The target is a Nif11 domain-containing protein from Synechococcus elongatus.

Target sequence: MSQEQECRFVERVLNARLRQVGQQISAAEVESLLALSEIQRLIQMGYQFCDRLQQFASSQQRPPLDCLGEVALSCGMPADLGIAAYETLTAPRPHSIP

Starting antibody Fv, with VH and VL each numbered sequentially: VH: QVQLQESGPGLVKPSETLSLTCTVSGFSRDNALMHWVRQAPGKGLEWLGVILIGFATYYNTPFTSRLTISVDTSKNQFSLKLSSVTAADTAVYYCARLFPPRGSHWGQGTLVTVSS VL: EIVLTQSPDFQSVTPKEKVTITCRASQSVRSRLHWYQQKPDQSPKLLIKHATKLASGIPSRFSGSGSGTDFTLTINSLEAEDAATYYCQQSYGDVYTFGQGTKLEIK

Structure prediction before any mutation:
């Protein structure tokens, strides 16, 4: 996983929470926080969600997108955090393929 | 325009708690992250810690048992408390936004002297 | 803890000269190394962020280079107003640290 993907995940999650109090965080600020234990824990939660989602979706023979709500509920995770993880951490960026 | 102003007592007795406030004037969406840095007279800069509103605080290792950083969002005030001070804690204390989109902002600093 | 060691500690320089200050990190900080200028009785001012990016409002005579463990701040044509103490700072670790500082004086 690239550090760029982790930054995008963290930026999305933090801004969703900060918006509720009229605040925001920049990409540069997120980069400066990546080594901090609480930020690393958030990233680890995102990866663990993506792994659980893949396993569940495969076991149900369903697309992962259709399983997001069920997996988020079973993990006790806010659905928006699960969506952010899926959209930023699981899908590699499209390659420049000729 | 965002302005940062540190305030608090200029003199603190050894073993007491140093308590400072950083007041942010003006509206800004970029106040989610506030750092504290100090500088002993004639010495270099020392990072103390940072608060991310609603999420976490992080402290430099030597200060984890003595330092508390907090925020009152209704007053746009960030606070620093350092317990059990000694003469080694004499310094100019700054609050700062280190990496906002439009460059860093530092307060003017406030000198705190720890003396009997 | 990531230790930043600057060189030199002090330099007396003539205006218009090129000045180079180095910062060496005890372990890789990738590009998360920043440079600050501090004039007497003033707060620090950001010069360079992320090793090479000039901060807003900073004259183009300032530049930064390096990655990993070895970093350089360059002032290509020193002005009298550049007399100050310069610090590097890393934001890669879970604890931020500053270099010990480099004081520049004008001859």
């Amino acid at each position: 996983m690239s550090q760029e993907q982790e930054c995008r995940f963290v930026e999305r999650v933090l801004n969703a929470r900060l918006r509720q109090v009229g605040q925001q965080i920049s990409a540069a600020e997120v980069e400066s926080l990546l080594a901090l234990s609480e930020i690393q824990r958030l990233i680890q939660m995102g990866y663990q969600f993506c792994d659980r989602l893949q396993q569940f979706a495969s076991s149900q023979q369903r697309p992962p997108l259709d399983c997001l709500g069920e997996v988020a509920l079973s993990c006790g995770m806010p659905a928006d955090l699960g969506i952010a993880a899926y959209e930023t951490l699981t899908a590699p960026r499209p390659h420049s393929i000729p | 325009q965002v302005q940062l102003q540190e305030s608090g007592p200029g003199l603190v007795k050894p073993s007491e708690t140093l308590s400072l406030t950083c007041t942010v004037s003006g509206f800004s969406r970029d106040n989610a992250l506030m750092h504290w840095v100090r500088q002993a007279p004639g010495k270099g800069l020392e990072w103390l810690g940072v608060i991310l509103i609603g999420f976490a605080t992080y402290y430099n290792t030597p200060f984890t048992s003595r330092l508390t950083i907090s925020v009152d969002t209704s007053k746009n005030q960030f606070s620093l408390k350092l317990s059990s001070v000694t003469a080694a804690d004499t310094a100019v204390y700054y609050c700062a936004r280190l990496f906002p989109p439009r460059g860093s902002h530092w307060g003017q600093g406030t000198l705190v002297t720890v003396s009997s | 803890e990531i230790v930043l060691t600057q060189s030199p500690d002090f330099q007396s320089v003539t205006p218009k000269e090129k000045v180079t200050i180095t910062c060496r990190a005890s372990q890789s900080v990738r590009s998360r190394l920043h440079w600050y200028q501090q004039k007497p009785d003033q707060s620090p001012k950001l010069l360079i962020k992320h090793a090479t990016k000039l901060a807003s409002g900073i004259p183009s005579r300032f530049s930064g280079s390096g990655s990993g463990t070895d970093f350089t701040l360059t002032i290509n044509s020193l002005e009298a107003e550049d007399a100050a103490t310069y610090y590097c700072q890393q934001s890669y670790g879970d604890v931020y640290t500053f270099g010990q500082g480099t004081k520049l004086e004008i001859k």

Every structure and outcome here is computed from a predicted interface, not measured.

## Variant 1

We begin with VL Gly93Glu, at a glycine that just brushes target Ala35. This variant is expected to be a much weaker binder. It cannot be placed reliably on the target, so we can only guess that the loop needs glycine's small size or flexibility. We keep the starting sequence as parent.

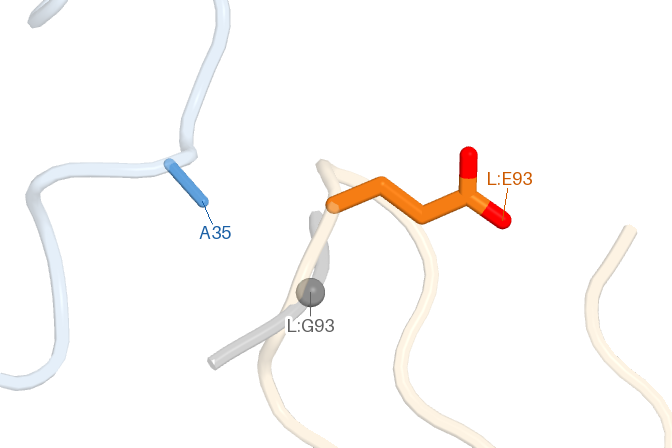
VL Gly93Glu near target Ala35, with the old residue gray, the new one orange and the target blue. Only one of the repeated predictions is pictured each time, with dashes for its possible hydrogen bonds; the text follows the consensus of the predictions, so the two can differ.

## Variant 2

Next come VH Arg29Lys, Leu52Ile and Pro100Thr. In the parent sequence, the arginine rests on target Gln24 and shares a backbone hydrogen bond with it, the leucine touches target Leu14, and the proline grazes target Glu29.

We expect a much stronger binder, and carry all three forward. VH Lys29 keeps the backbone bond, VH Ile52 meets target Leu33, and VH Phe99 gains a backbone bond to target Glu29. Better hydrophobic fit or a freer loop could explain this, but we cannot separate them.

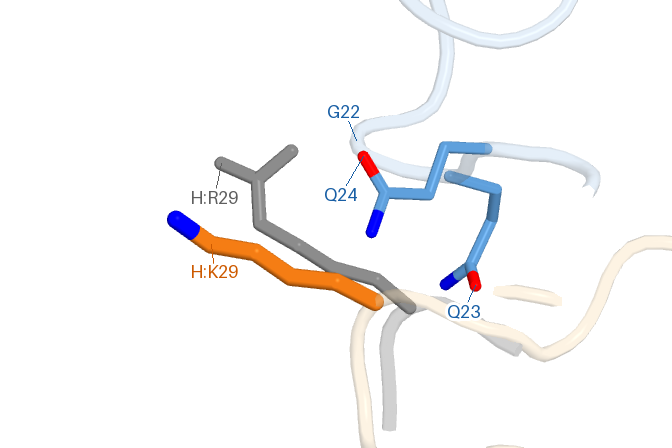
VH Arg29Lys beside target Gly22, Gln23 and Gln24.

## Variant 3

Now take VH Asp30Ala, Leu33Ile and Tyr58Arg. The aspartate skims target Gln23 and Gln24, and the leucine contacts target Glu29 and Leu33. The tyrosine lies against target Leu36 and Glu38, hydrogen-bonding the latter.

The prediction is a much weaker binder. VH Arg58 forms a salt bridge with target Glu38, but loses the ring's packing and approaches target Arg41, which may repel it.

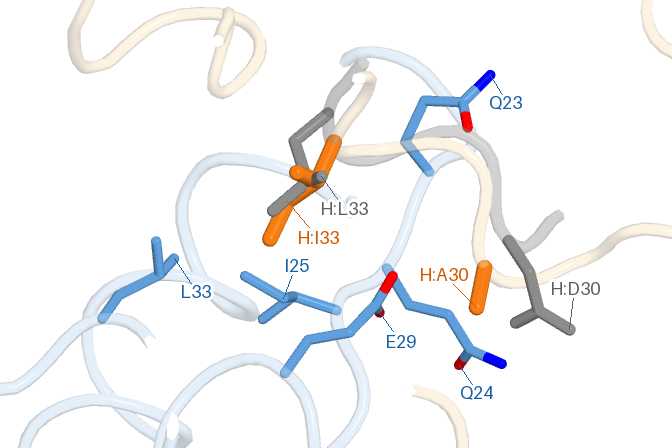
VH Leu33Ile and Asp30Ala with target Gln24, Ile25, Glu29 and Leu33.

## Variant 4

VH Ala32Trp replaces an alanine nestled against target Leu18 and Ile25, while VH Arg97Tyr replaces an arginine salt-bridged to target Glu29. The pair is expected to give a far weaker binder. No dependable binding arrangement emerges, though tryptophan may simply be too large for the alanine's space.

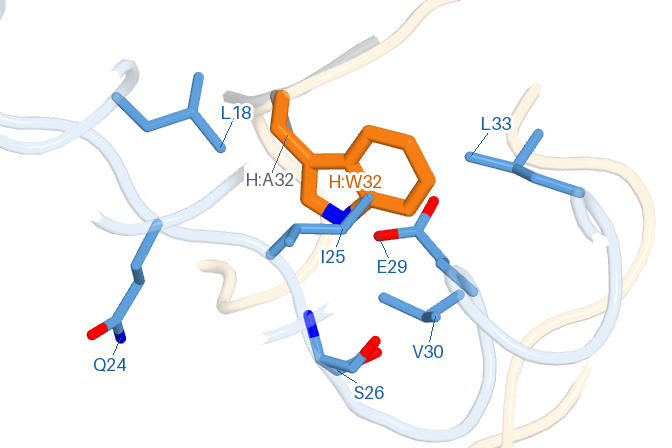
VH Ala32Trp, overlaid on the parent's pose, among target Leu18, Ile25, Glu29 and Leu33.

## Variant 5

Consider VH Lys29His, Ala32Tyr and Phe99Ile. The lysine bonds to the backbone of target Gln24, and the alanine touches target Leu18 and Ile25. The phenylalanine rests on target Ser32, with its backbone bonded to target Glu29.

This is expected to be a much weaker binder. VH Tyr32 adds a hydrogen bond to target Glu29, but VH Ile99 loses its backbone bond and most of its contact. That loss, or crowding by the tyrosine, may outweigh the gains.

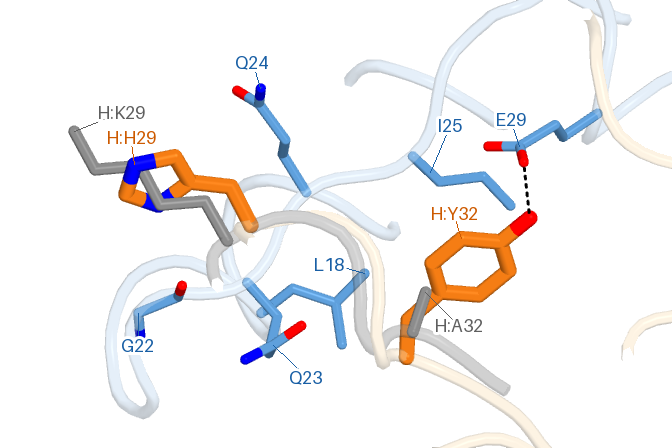
VH Ala32Tyr and Lys29His with target Leu18, Gly22, Gln24 and Glu29.

## Variant 6

Here we have VH Asn31Gln, VH Phe55Met and VL Arg32Pro. The asparagine's backbone bonds to target Gln23, and the phenylalanine sits among target Leu14, Arg17, Glu38 and Ile39. The arginine bonds to the backbone of target Glu31 and touches target Leu34 and Ala35.

We expect a weaker binder. VH Gln31 and Met55 preserve most of their contacts, whereas VL Pro32 has no lasting ones. Proline cannot donate that hydrogen bond, making it the likeliest cause.

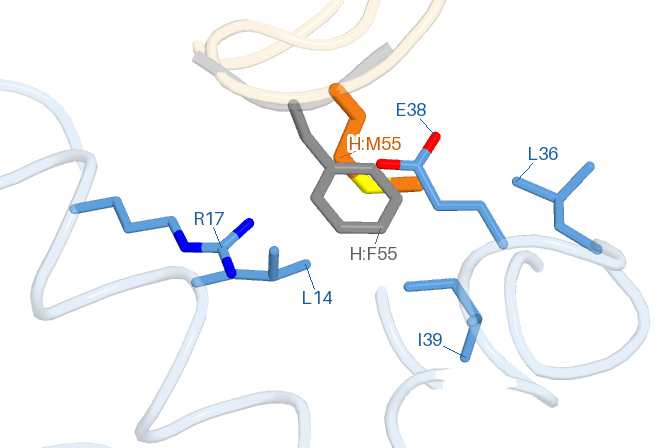
VH Phe55Met with target Leu14, Arg17, Glu38 and Ile39.

## Variant 7

VH Leu33Val comes alone, at a leucine lying against target Glu29 and Leu33. It is expected to make a stronger binder, and joins the parent sequence. Valine still touches target Glu29 but trades target Leu33 for Ile25. A shorter hydrophobic side chain apparently fits more comfortably against this helix.

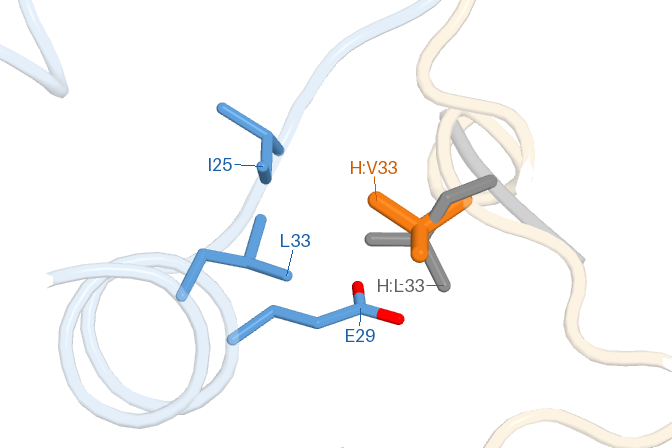
VH Leu33Val with target Ile25, Glu29 and Leu33.

## Variant 8

We turn to VL Lys53Arg and Tyr96Trp. The lysine forms a salt bridge with target Glu31, and the tyrosine hydrogen-bonds the backbone of target Ser32.

A stronger binder is predicted, so both changes stay. VL Arg53 retains the salt bridge, while VL Trp96 exchanges the hydrogen bond for packing against target Ser32 and Leu33. The broader ring may cover this patch better, although either change could be responsible.

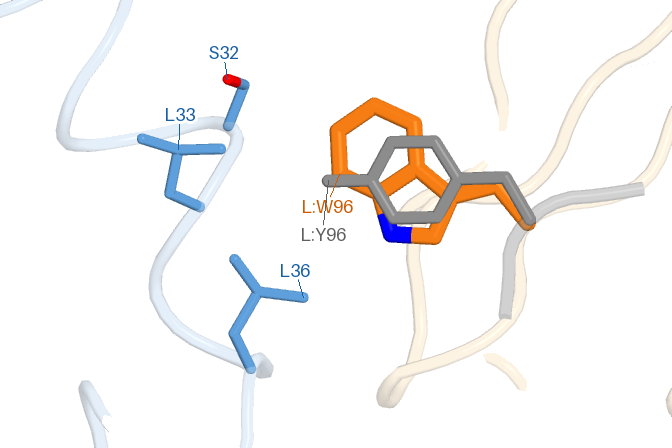
VL Tyr96Trp with target Ser32, Leu33 and Leu36.

## Variant 9

This variant combines VH Val33Ala with VL Ser91Asn and Asp94Glu. The valine contacts target Ile25 and Glu29, the serine grazes target Ser32 and Ala35, and the aspartate hydrogen-bonds both backbone and side chain of target Ser37.

It is expected to be a weaker binder. VL Glu94 keeps those bonds and VL Asn91 adds one to target Ser32, but VH Ala33 hardly reaches the target. Lost packing there is a plausible reason.

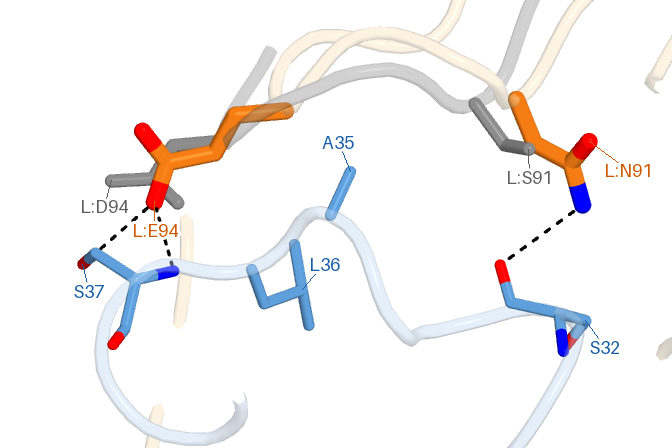
VL Asp94Glu and Ser91Asn with target Ser32, Ala35, Leu36 and Ser37.

## Variant 10

Next are VH Lys29Ser, VL His50Ser and VL Trp96His. The old side chains lean on target Gln24, on target Glu31, and on target Ser32 and Leu33, respectively.

Together they give a predicted weaker binder. VH Ser29 adds a hydrogen bond to target Gln24, but both smaller VL residues make only glancing contact. This suggests that the packing of the larger rings matters.

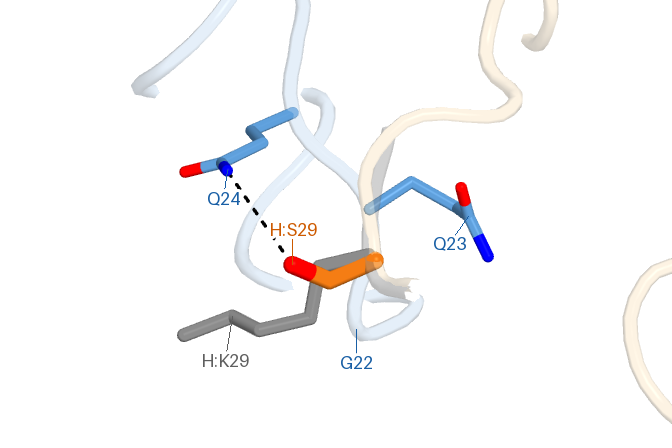
VH Lys29Ser beside target Gly22, Gln23 and Gln24.

## Variant 11

What about VH Val33Tyr with Tyr58Asn? The valine sits against target Ile25 and Glu29. The parent's tyrosine covers target Leu36 and Glu38 and bonds to the latter's backbone.

We expect a far weaker binder. VH Tyr33 hydrogen-bonds target Glu29 but leaves target Ile25, and VH Asn58 makes no stable contact. Both sites lose hydrophobic packing, which one polar bond probably cannot replace.

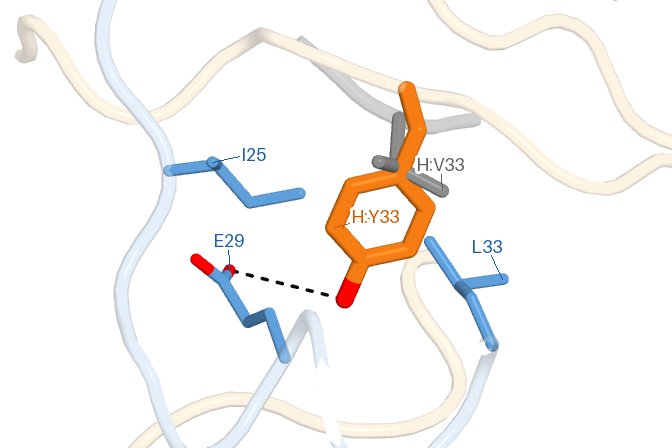
VH Val33Tyr with target Ile25, Glu29 and Leu33.

## Variant 12

Now we have VH Phe55Leu and VL Asp94Leu. The phenylalanine touches target Leu14, Glu38 and Ile39, and the aspartate hydrogen-bonds target Ser37.

The result is expected to be a much weaker binder. VH Leu55 keeps the same neighbors, while VL Leu94 meets target Leu36 and gives up the hydrogen bonds. Losing that polar anchor is a likely cause, though the missing aromatic ring may contribute.

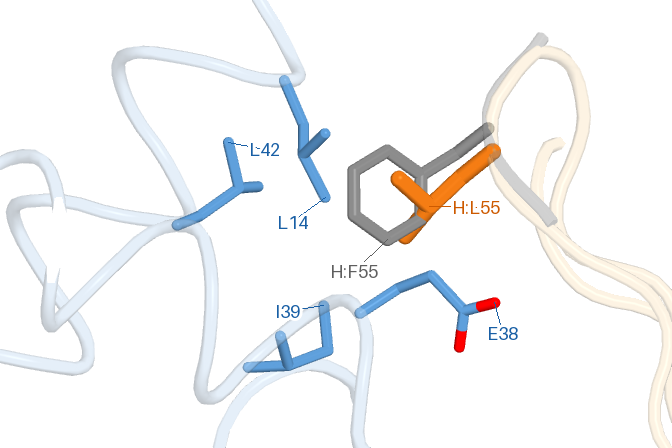
VH Phe55Leu with target Leu14, Glu38, Ile39 and Leu42.

## Variant 13

VH Arg97Ala changes only the arginine that pairs with target Glu29. We expect an about equally strong binder, and the parent sequence stays. The salt bridge disappears, but VH Asp30 and Phe99 gain hydrogen bonds to target Gln24 and Glu29, respectively. Either these compensate, or the bridge contributes little.

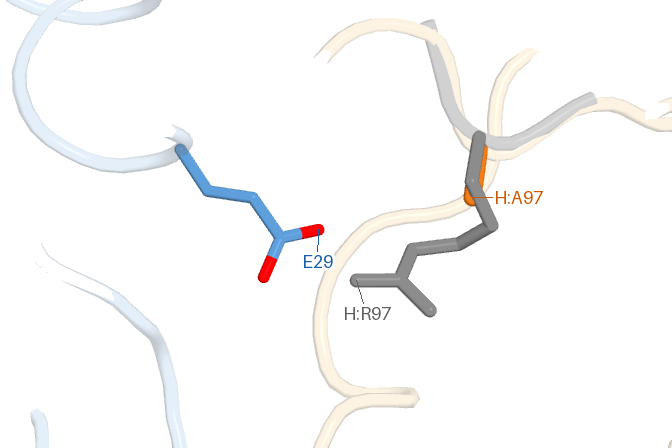
VH Arg97Ala near target Glu29.

## Variant 14

Take VH Asp30Asn and Ala32Pro. The aspartate lies near the like charge of target Glu29, and the alanine touches target Leu18.

Predicted binding is essentially unchanged, and neither change is kept. VH Asn30 bonds to the backbone of target Gln24, and VH Pro32 adds contacts with target Gln24 and Ile25. However, VH Lys29 loses its hold on target Gln24, so gains and losses may cancel.

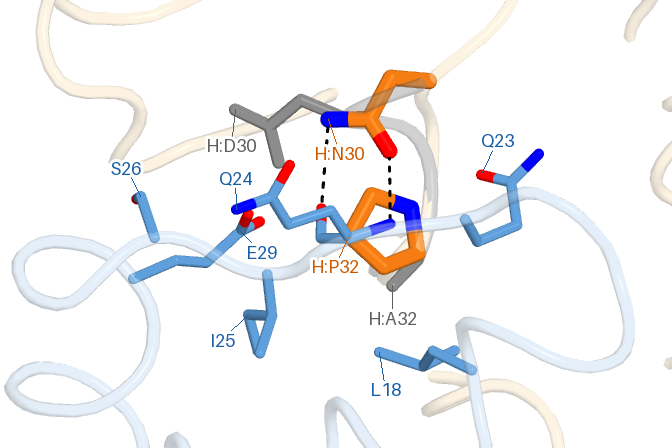
VH Ala32Pro and Asp30Asn with target Leu18, Gln24, Ile25 and Glu29.

## Variant 15

Consider VH Asn31Met, Ala32Pro and Phe99Pro. The old residues contact target Gln23, Leu18 and Ser32, respectively.

This is expected to be a much weaker binder. All three contacts persist, so they don't explain the drop, although VH Pro101 loses target Ser26. Since VH Pro32 is tolerated in the previous variant, suspicion falls on the other changes, perhaps on VH Pro99 constraining its loop.

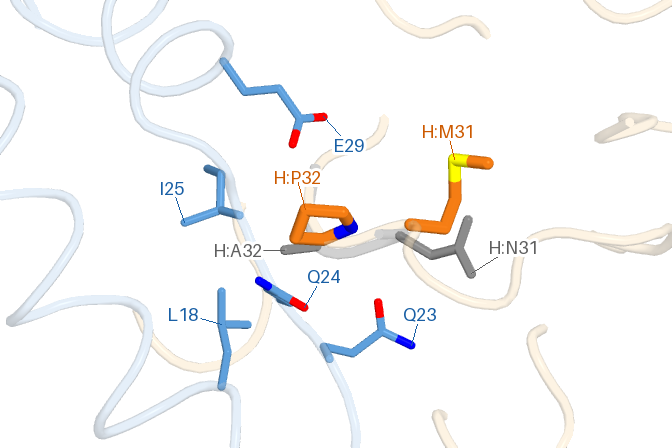
VH Ala32Pro and Asn31Met with target Leu18, Gln23, Gln24 and Ile25.

## What the predictions favor

Variant 8 is the best overall, and is expected to be a much stronger binder than the start. It carries VH Arg29Lys, Leu33Val, Leu52Ile and Pro100Thr, plus VL Lys53Arg and Tyr96Trp.

Final sequence: VH: QVQLQESGPGLVKPSETLSLTCTVSGFSKDNAVMHWVRQAPGKGLEWLGVIIIGFATYYNTPFTSRLTISVDTSKNQFSLKLSSVTAADTAVYYCARLFTPRGSHWGQGTLVTVSS VL: EIVLTQSPDFQSVTPKEKVTITCRASQSVRSRLHWYQQKPDQSPKLLIKHATRLASGIPSRFSGSGSGTDFTLTINSLEAEDAATYYCQQSYGDVWTFGQGTKLEIK

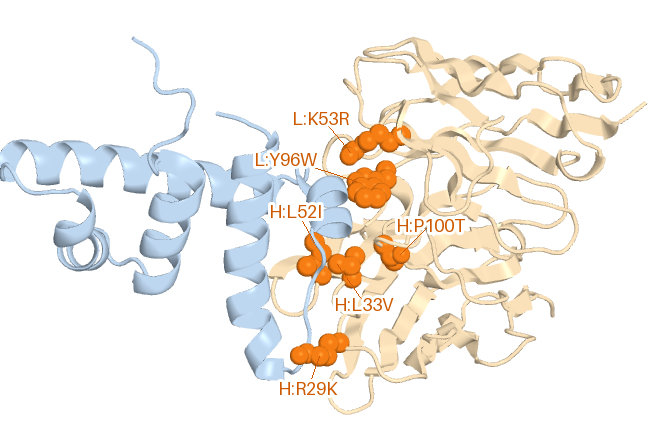
The final complex, with the target pale blue, the binder pale orange and the changed side chains as orange spheres.

So what does this target want? The predictions favor hydrophobic side chains sized to their sites. The clearest case is valine at VH 33, against target Ile25 and Glu29. Grouped changes also point to a compact residue at VH 32, isoleucine at VH 52, and aromatic rings at VH 55, 58 and 99 and VL 96, covering the target from Ser32 to Ile39.

Around that packing, they favor keeping the polar partners: VH Lys29 and Asn31 using their backbones to reach target Gln24 and Gln23, VL Arg32 and Arg53 at target Glu31, and VL Asp94 at target Ser37. The salt bridge from VH Arg97 appears dispensable.

They disfavor glutamate at VL 93 and, less certainly, bulky rings at VH 32 or 33, or replacing VH Tyr58 or Phe99.